The target is a DinB-like domain-containing protein from Bacillaceae, possibly one domain of a longer chain. The site is a largely helical surface that mixes hydrophobic side chains with acidic ones, and the binder is a nanobody.

Target sequence: MNQQKETVIENCHHTLEWIENLHNISEEKWRKPIAKGKWTVAEVVGHFIYWDQYFINRIPEIIDESTLTQVDIESVNQEASRESKTKSKEEIFERFHQVREELIQLLQSLDDDLWDQEFHTNNGQYTLYGDLKRLINHDQHHIKQLEHVIY

Starting nanobody: QVQLQESGGGLVQAGGSLRLSCAASERPPGLISMGWFRQAPGREREFLAQIRLYSGRTYYAESVKDRTTISRDNAKNTVYLEMNNLNADDTGIYFCAASLSRDPYDPEKYSYWGQGTQVTVSS

Folding the sequences together gives this model.
């Protein structure tokens, strides 16, 4: 069993469970900025959805050593904000569950020996763990932001 | 689940050409490559060709590379195999396969397999 693969998958499960424990927060807290000048809880969860989709699309491009799709961070954040404003809390939690499970299933499906390999794309050199540490760090950052709202 | 469906098999004259297609029922995010294998009775499955679905890179077995082309149509979730100058040794069941890995040669690295289509080369 590859330890790096297990670490990433365990992080994904932890984040899924942690976020889903928020489903009972009031609509007011769901829609209110978590602090002055910051996103709402809804926008943070919507942000996870779009970042998960980014990694779902990116992992096979890395493995195939293809040209990586460029992603504009502001566009990702704008899509997440738009989704939080147009969809119910229940729809957003359902979407997050669906996309995070898709990411977990993708990660579980990867052959263990891929985690020991270096991939050379037109955009640079990558390992799966090196790239996916960005997901781990991103998840942990936003969980810390939300802890002050919930606890 | 990915289901793979081969078509285009049948009887072909020696010296003729083979044109197979393989349609995938869906393309899950982790699907990296699709390829073709063949099997004569009593023999192991033999790698023929693979195409990477994102880069378009192709790989061929040395024994067939000079007369074989693999190609893809990602919009249709379909890959194609063309093989020219056929002979009796090309008779067998041709299998489409799909992989979440980039290794072209090892059939155990392919997660999805079609039912196979019979190709028979007559003199």
């Amino acid at each position: 069993m590859n330890q790096q693969k297990e670490t990433v998958i365990e992080n994904c499960h932890h984040t899924l469970e942690w976020i889903e424990n928020l489903h009972n927060i009031s609509e007011e807290k769901w829609r209110k900025p978590i602090a002055k000048g910051k996103w709402t809880v809804a926008e943070v969860v919507g942000h996870f959805i779009y970042w998960d989709q980014y990694f779902i699309n990116r992992i096979p491009e890395i493995i195939d050593e293809s040209t990586l799709t460029q992603v504009d961070i502001e566009s990702v954040n704008q899509e997440a904000s738009r989704e939080s404003k147009t969809k119910s809390k229940e729809e957003i939690f359902e979407r997050f569950h669906q996309v995070r499970e898709e990411l977990i299933q993708l990660l579980q499906s990867l052959d263990d020996d891929l985690w020991d390999q270096e991939f050379h794309t037109n955009n640079g050199q990558y390992t799966l763990y090196g790239d996916l540490k960005r997901l781990i760090n991103h998840d942990q950052h936003h969980i810390k932001q939300l802890e002050h709202v919930i606890y | 689940q990915v289901q793979l469906q081969e078509s285009g098999g049948g009887l072909v004259q020696a010296g003729g050409s083979l044109r197979l297609s393989c349609a995938a029922s869906e393309r899950p995010p982790g699907l990296i490559s699709m390829g073709w294998f063949r099997q004569a009775p009593g023999r192991e499955r033999e790698f023929l060709a693979q195409i990477r679905l994102y880069s378009g890179r192709t790989y061929y077995a040395e024994s067939v590379k000079d007369r074989t082309t693999i190609s893809r149509d990602n919009a249709k979730n379909t890959v194609y195999l063309e093989m020219n100058n056929l002979n009796a040794d090309d008779t067998g069941i041709y299998f489409c396969a799909a992989s979440l890995s980039r290794d072209p040669y090892d059939p155990e690295k392919y997660s999805y397999w079609g039912q196979g289509t019979q190709v028979t080369v007559s003199s």

Every structure and binding outcome here is computed by a model, not measured. Residues are numbered sequentially along each chain, not by an antibody scheme, and all mutations are in the nanobody.

At the start, Pro29 and Ile32 in CDR1 rest against target Ile56, Pro60 and Ile63. In CDR2, Arg52, Tyr54, Ser55 and Arg57 gather around target Asp64. In CDR3, Arg102 forms a salt bridge with target Glu65, and Lys109 pairs with target Asp111 and Asp113.

## Variant 1

R52G + Y54S + L100M is predicted to bind worse than the starting design. Glycine cannot keep Arg52's salt bridge to target Asp64, and Ser54 gives up the tyrosine's contact with target Pro60 and Glu61. Met100, like the leucine before it, only grazes the target. The nanobody's Arg102 switches from target Glu65 to Asp64, but this apparently fails to make up for the trimmed CDR2.

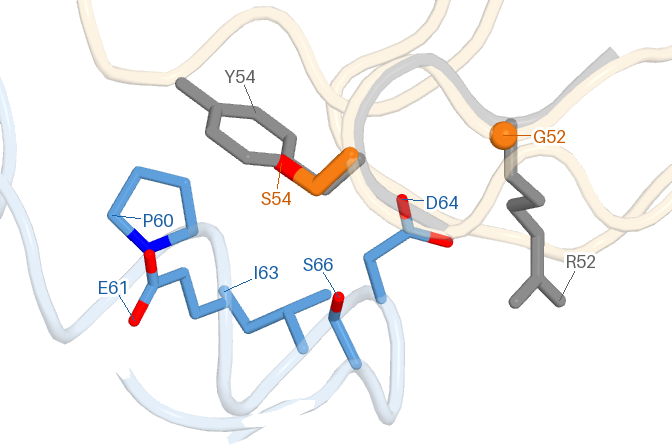
Y54S and R52G beside target Pro60, Glu61, Ile63, Asp64 and Ser66, with old side chains gray, new ones orange and target residues blue. In every panel, a dashed line is a polar contact in that particular model; the text goes by what most predictions agree on, which may be fewer bonds.

## Variant 2

With R52H + L53F + S55D, predicted binding is far weaker, and the model cannot place the nanobody reliably. Arg52 and Ser55 both bond to target Asp64 in the starting design. A mostly neutral histidine is a poor substitute for arginine, and Asp55 would bring one negative charge up to another. Either could hurt, as could the bulkier Phe53.

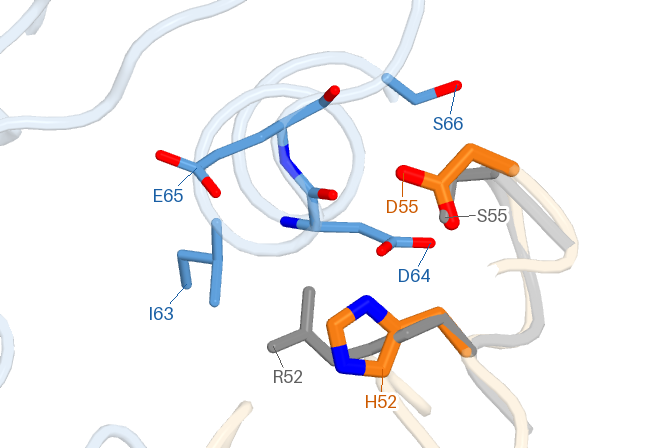
S55D and R52H, laid onto the earlier design's pose, near target Ile63, Asp64, Glu65 and Ser66.

## Variant 3

P29V + L100Y outperforms the starting design in silico and becomes the best design so far. Val29 keeps the proline's contact with target Ile56 and adds Pro60. In CDR3, Tyr100 settles against target Ser109, which the leucine only brushed. Both mutations plausibly improve surface fit, and their contributions cannot be separated.

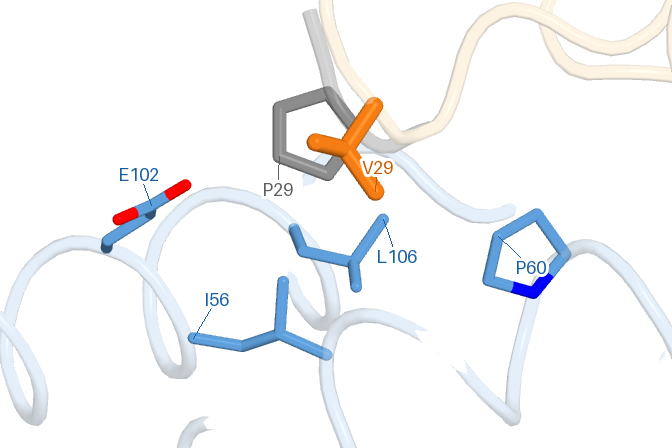
P29V with target Ile56, Pro60, Glu102 and Leu106.

## Variant 4

The calculation disfavors Y54V + Y105T relative to variant 3. Val54 retains the backbone hydrogen bond to target Asp64 and still meets target Pro60, but no longer reaches Glu61. Nearby, the nanobody's Ser55 and Arg57 lose hold of target Ser66 and Glu65, respectively. Position 105 makes no lasting contact with either side chain. A looser CDR2 may explain the result.

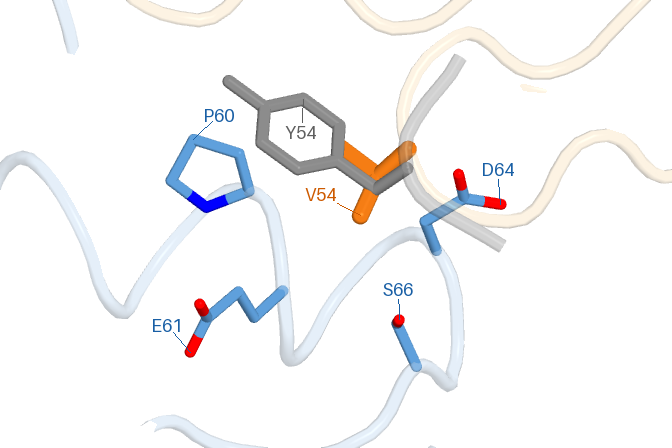
Y54V beside target Pro60, Glu61, Asp64 and Ser66.

## Variant 5

I32L + Y54K is predicted to bind far worse, and no reliable binding arrangement emerges. Ile32 normally sits against target Pro60 and Ile63, where leucine's different branching might fit poorly. Lysine could seem a natural partner for the acidic target Glu61 and Asp64, but it replaces a ring that also covers Pro60 with a flexible, charged chain. Either mutation may be responsible.

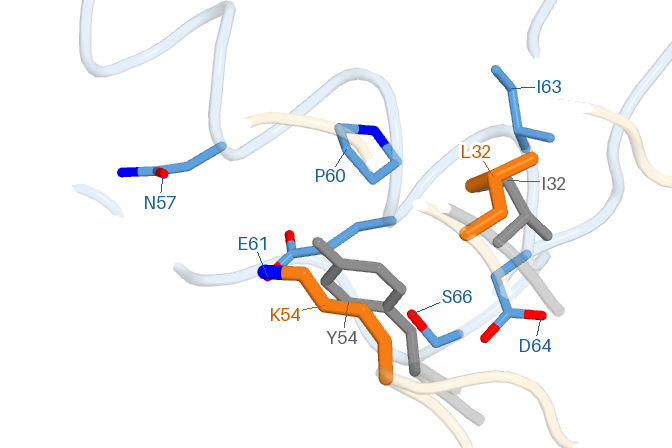
Y54K and I32L with target Asn57, Pro60, Glu61, Ile63, Asp64 and Ser66.

## Variant 6

L53W + Y54V underperforms variant 3 in silico. Leu53 only skims target Asp64, and the larger tryptophan finds no steady partner. Val54 loses both the contact with target Glu61 and the backbone hydrogen bond to Asp64. CDR3 gains some contact, including Tyr100 with target Leu106, but this seemingly does not offset the losses in CDR2.

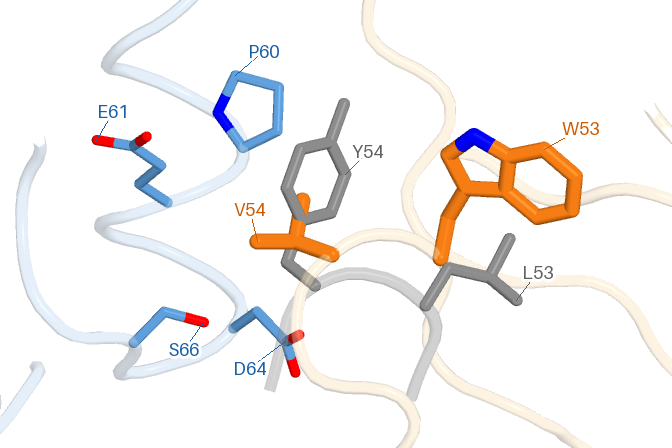
Y54V and L53W near target Pro60, Glu61, Asp64 and Ser66.

## Variant 7

D103S + S111Q leaves predicted binding about the same, so variant 3 remains the best design so far. Neither CDR3 position engages the target steadily before or after mutation. The nanobody's Arg57 slips away from target Glu65 at no evident cost.

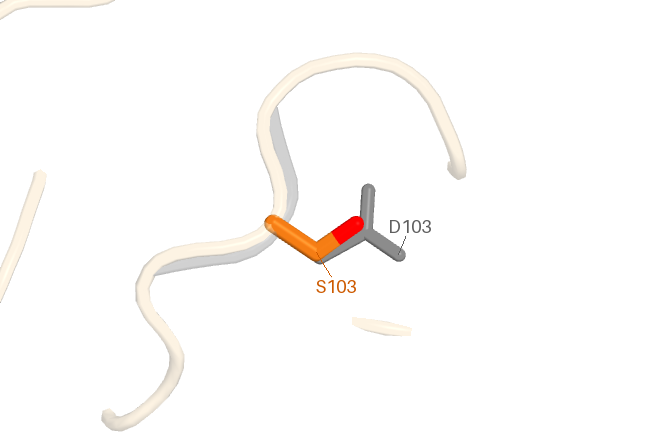
D103S, with no target residue close enough to be drawn.

## Variant 8

Predicted binding is weaker for Y54V + P104R. This time Val54 preserves the tyrosine's contacts, and position 104 stays clear of the target. The losses lie elsewhere: Val29 leaves target Ile56, Ile32 leaves target Pro60, and Ser55 leaves target Ser66. Weaker hydrophobic contact from CDR1 may outweigh the new contacts that CDR3 makes with target Asp111 and Ile63.

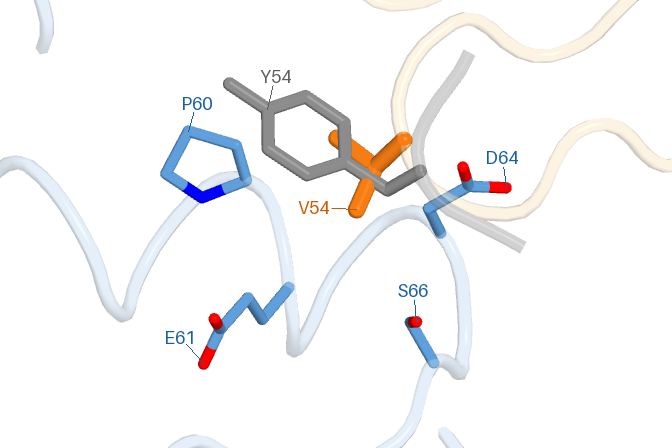
Y54V with target Pro60, Glu61, Asp64 and Ser66.

## Variant 9

G30P + R52E is strongly disfavored by the calculation, which finds no dependable placement for the nanobody. Glu52 would turn the salt bridge with target Asp64 into a repulsion between like charges. That is a likely cause, although replacing flexible Gly30, at the fringe of target Leu106, with rigid proline could also distort CDR1.

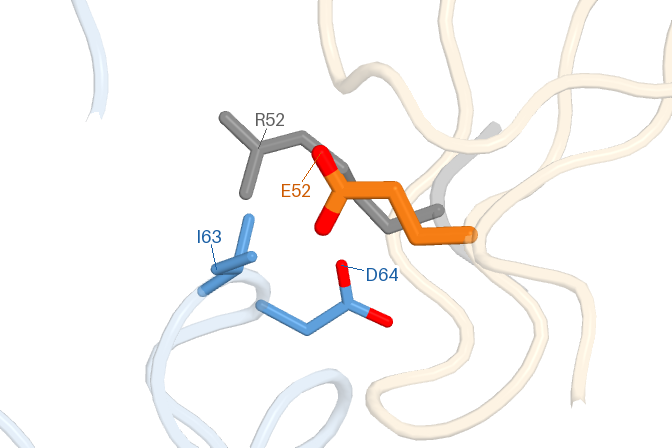
R52E beside target Ile63 and Asp64.

## Variant 10

I32Q + Y54F underperforms by a large margin in silico, leaving the binding arrangement uncertain. Phe54 removes only the tyrosine's hydroxyl, whereas Gln32 puts a polar amide where isoleucine meets the nonpolar target Pro60 and Ile63. Chemistry makes position 32 the likelier culprit, though neither mutation is tested alone.

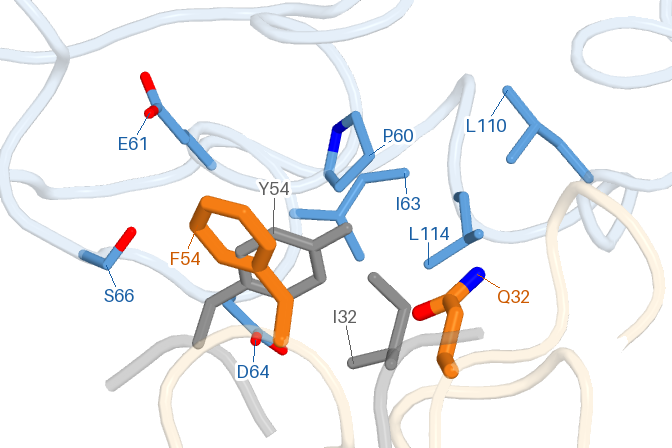
Y54F and I32Q with target Pro60, Glu61, Ile63, Asp64, Ser66, Leu110 and Leu114.

## Variant 11

Y54V + S99G + Y105T is predicted to bind better than variant 3, and all three mutations are carried forward. Val54 keeps the tyrosine's contacts, Arg57 gains a salt bridge to target Asp64, and Tyr100 spreads onto target Leu106 and Leu110.

This design differs from the disfavored variant 4 only by S99G, so the glycine makes the difference in this background. Position 99 has no steady target contact itself. Its added backbone freedom may let the neighboring Tyr100 seat more fully.

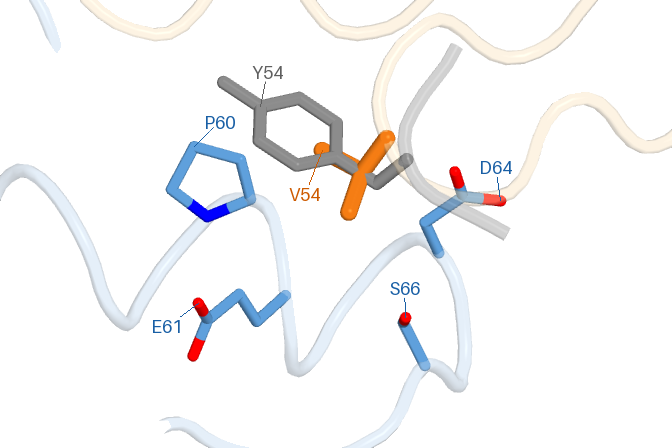
Y54V alongside target Pro60, Glu61, Asp64 and Ser66.

## Variant 12

For R52Y + L53V + S101T, predicted binding is weaker than for variant 11. Tyr52 still lies against target Asp64 but cannot form a salt bridge, which is the most plausible cost. Thr101 keeps the serine's hydrogen bond to target Asp111, as both carry a hydroxyl. Val53 loses a marginal contact, and Val54 withdraws from target Glu61.

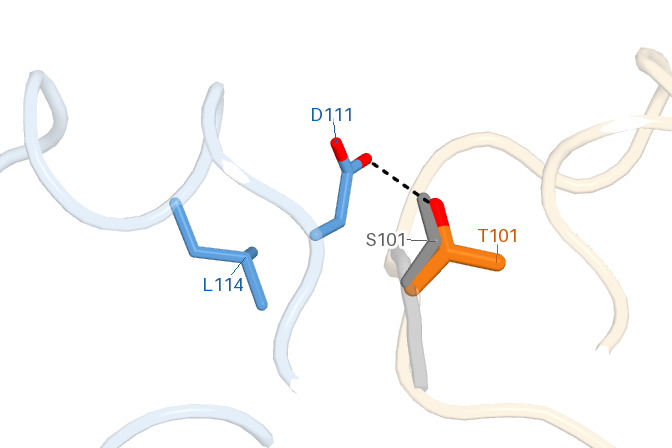
S101T with target Asp111 and Leu114.

## Variant 13

R57N + Y100G + T105Y is predicted to bind far worse, and the model settles on no trustworthy complex. Asn57 lacks the charge that paired arginine with target Asp64, while Gly100 removes the ring lying over target Leu106, Ser109 and Leu110. Position 105 had no steady contact to lose. Weakening two parts of the interface at once probably accounts for the drop.

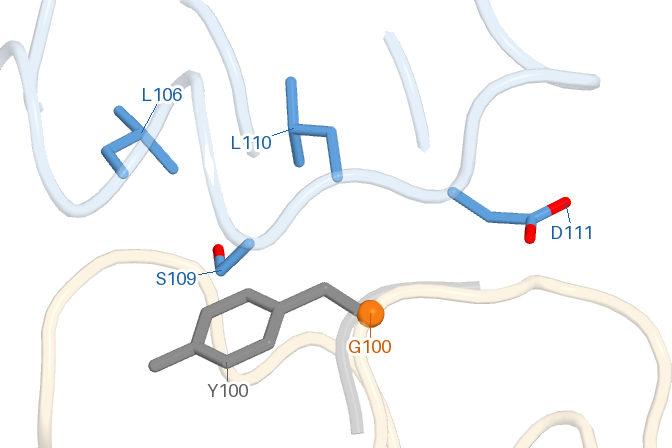
Y100G near target Leu106, Ser109, Leu110 and Asp111.

## Variant 14

The calculation strongly disfavors V29I + V54K + Y100F. Lys54 forms no salt bridge with its acidic neighbors and loses contact with target Glu61. Phe100 keeps the backbone hydrogen bond to target Asp111 but lifts off target Leu106 and Leu110. Although Ile29 picks up Leu106, Ile32 leaves target Pro60, Arg57 loses its salt bridge and Ser101 its hydrogen bond. The damage is widespread and cannot be assigned to one mutation.

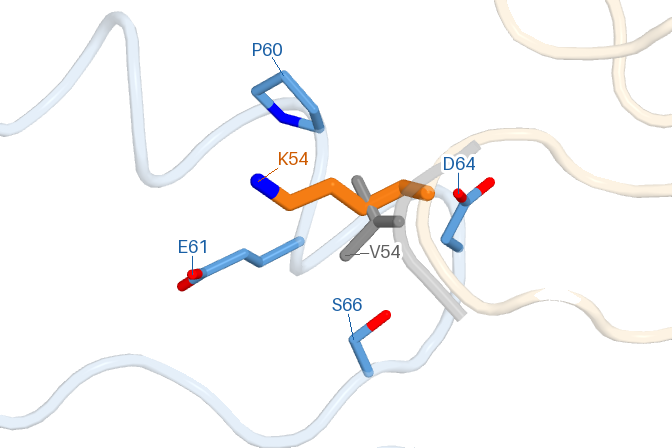
V54K beside target Pro60, Glu61, Asp64 and Ser66.

## Variant 15

L53W + S111Q performs on a par with variant 11 in silico and is not kept. Trp53 only grazes target Asp64, as leucine did, and Gln111 just brushes target Ser109. Val54 loses its backbone hydrogen bond without a clear penalty. Extra bulk at these peripheral positions appears to offer little.

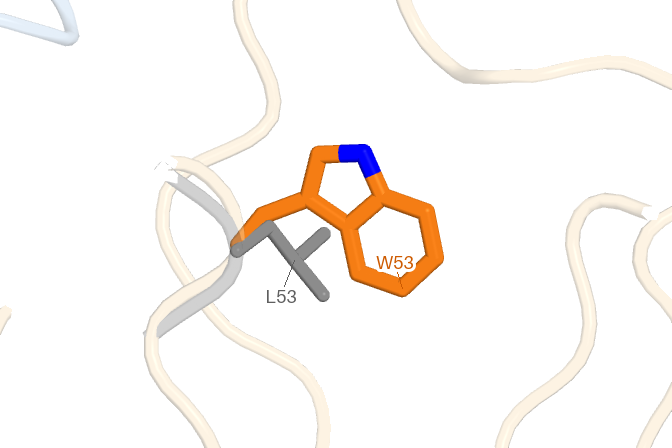
L53W, with no target residue near enough to be drawn.

## Variant 16

With P28I + P104R, predicted binding is stronger than for variant 11, and both mutations are kept. Neither position makes steady contact before or after. The nanobody's Arg102 merely trades a hydrogen bond with target Gln117 for one with the backbone of target Ile63, so the contacts do not explain the gain. Removing prolines may relax the loops, and arginine may suit the acidic surface from a distance, but P104R also appears in the disfavored variant 8.

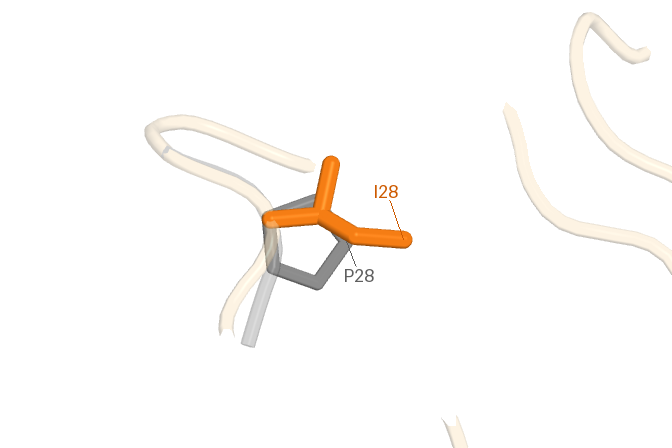
P28I, with no target residue within drawing range.

## The final design

Variant 16 is the best overall. It carries P28I + P29V + Y54V + S99G + L100Y + P104R + Y105T, has a confidently modelled interface, and is predicted to bind far better than the starting nanobody.

Final sequence: QVQLQESGGGLVQAGGSLRLSCAASERIVGLISMGWFRQAPGREREFLAQIRLVSGRTYYAESVKDRTTISRDNAKNTVYLEMNNLNADDTGIYFCAAGYSRDRTDPEKYSYWGQGTQVTVSS

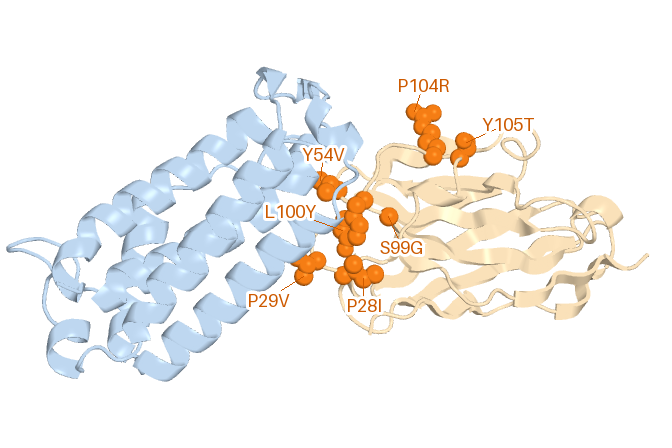
The whole final complex, with the target pale blue, the nanobody pale orange and side chains that differ from the start as orange spheres.

## What the target wants

The predictions favor positive charge and hydrogen-bond donors around target Asp64, supplied by the nanobody's Arg52, Ser55 and Arg57. Every variant that replaces Arg52 fares worse, though always alongside other mutations. In CDR3, Arg102 pairs with target Glu65, Lys109 with target Asp111 and Asp113, and the hydroxyl of Ser101 bonds to target Asp111.

The modelled interface also relies on well-fitted packing: isoleucine at 32 against target Pro60 and Ile63, and tyrosine at 100 across target Leu106, Ser109 and Leu110, apparently helped by glycine at 99. Position 54 accommodates tyrosine or, in the right background, valine.

The calculations argue against acidic residues facing target Asp64, lysine at 54, replacing Ile32 and stripping the side chain from position 100, although each was tried only in combination. Enlarging the nanobody's positions 53 and 111 brings no predicted benefit, while loop positions that never steadily touch the target can still shift predicted binding.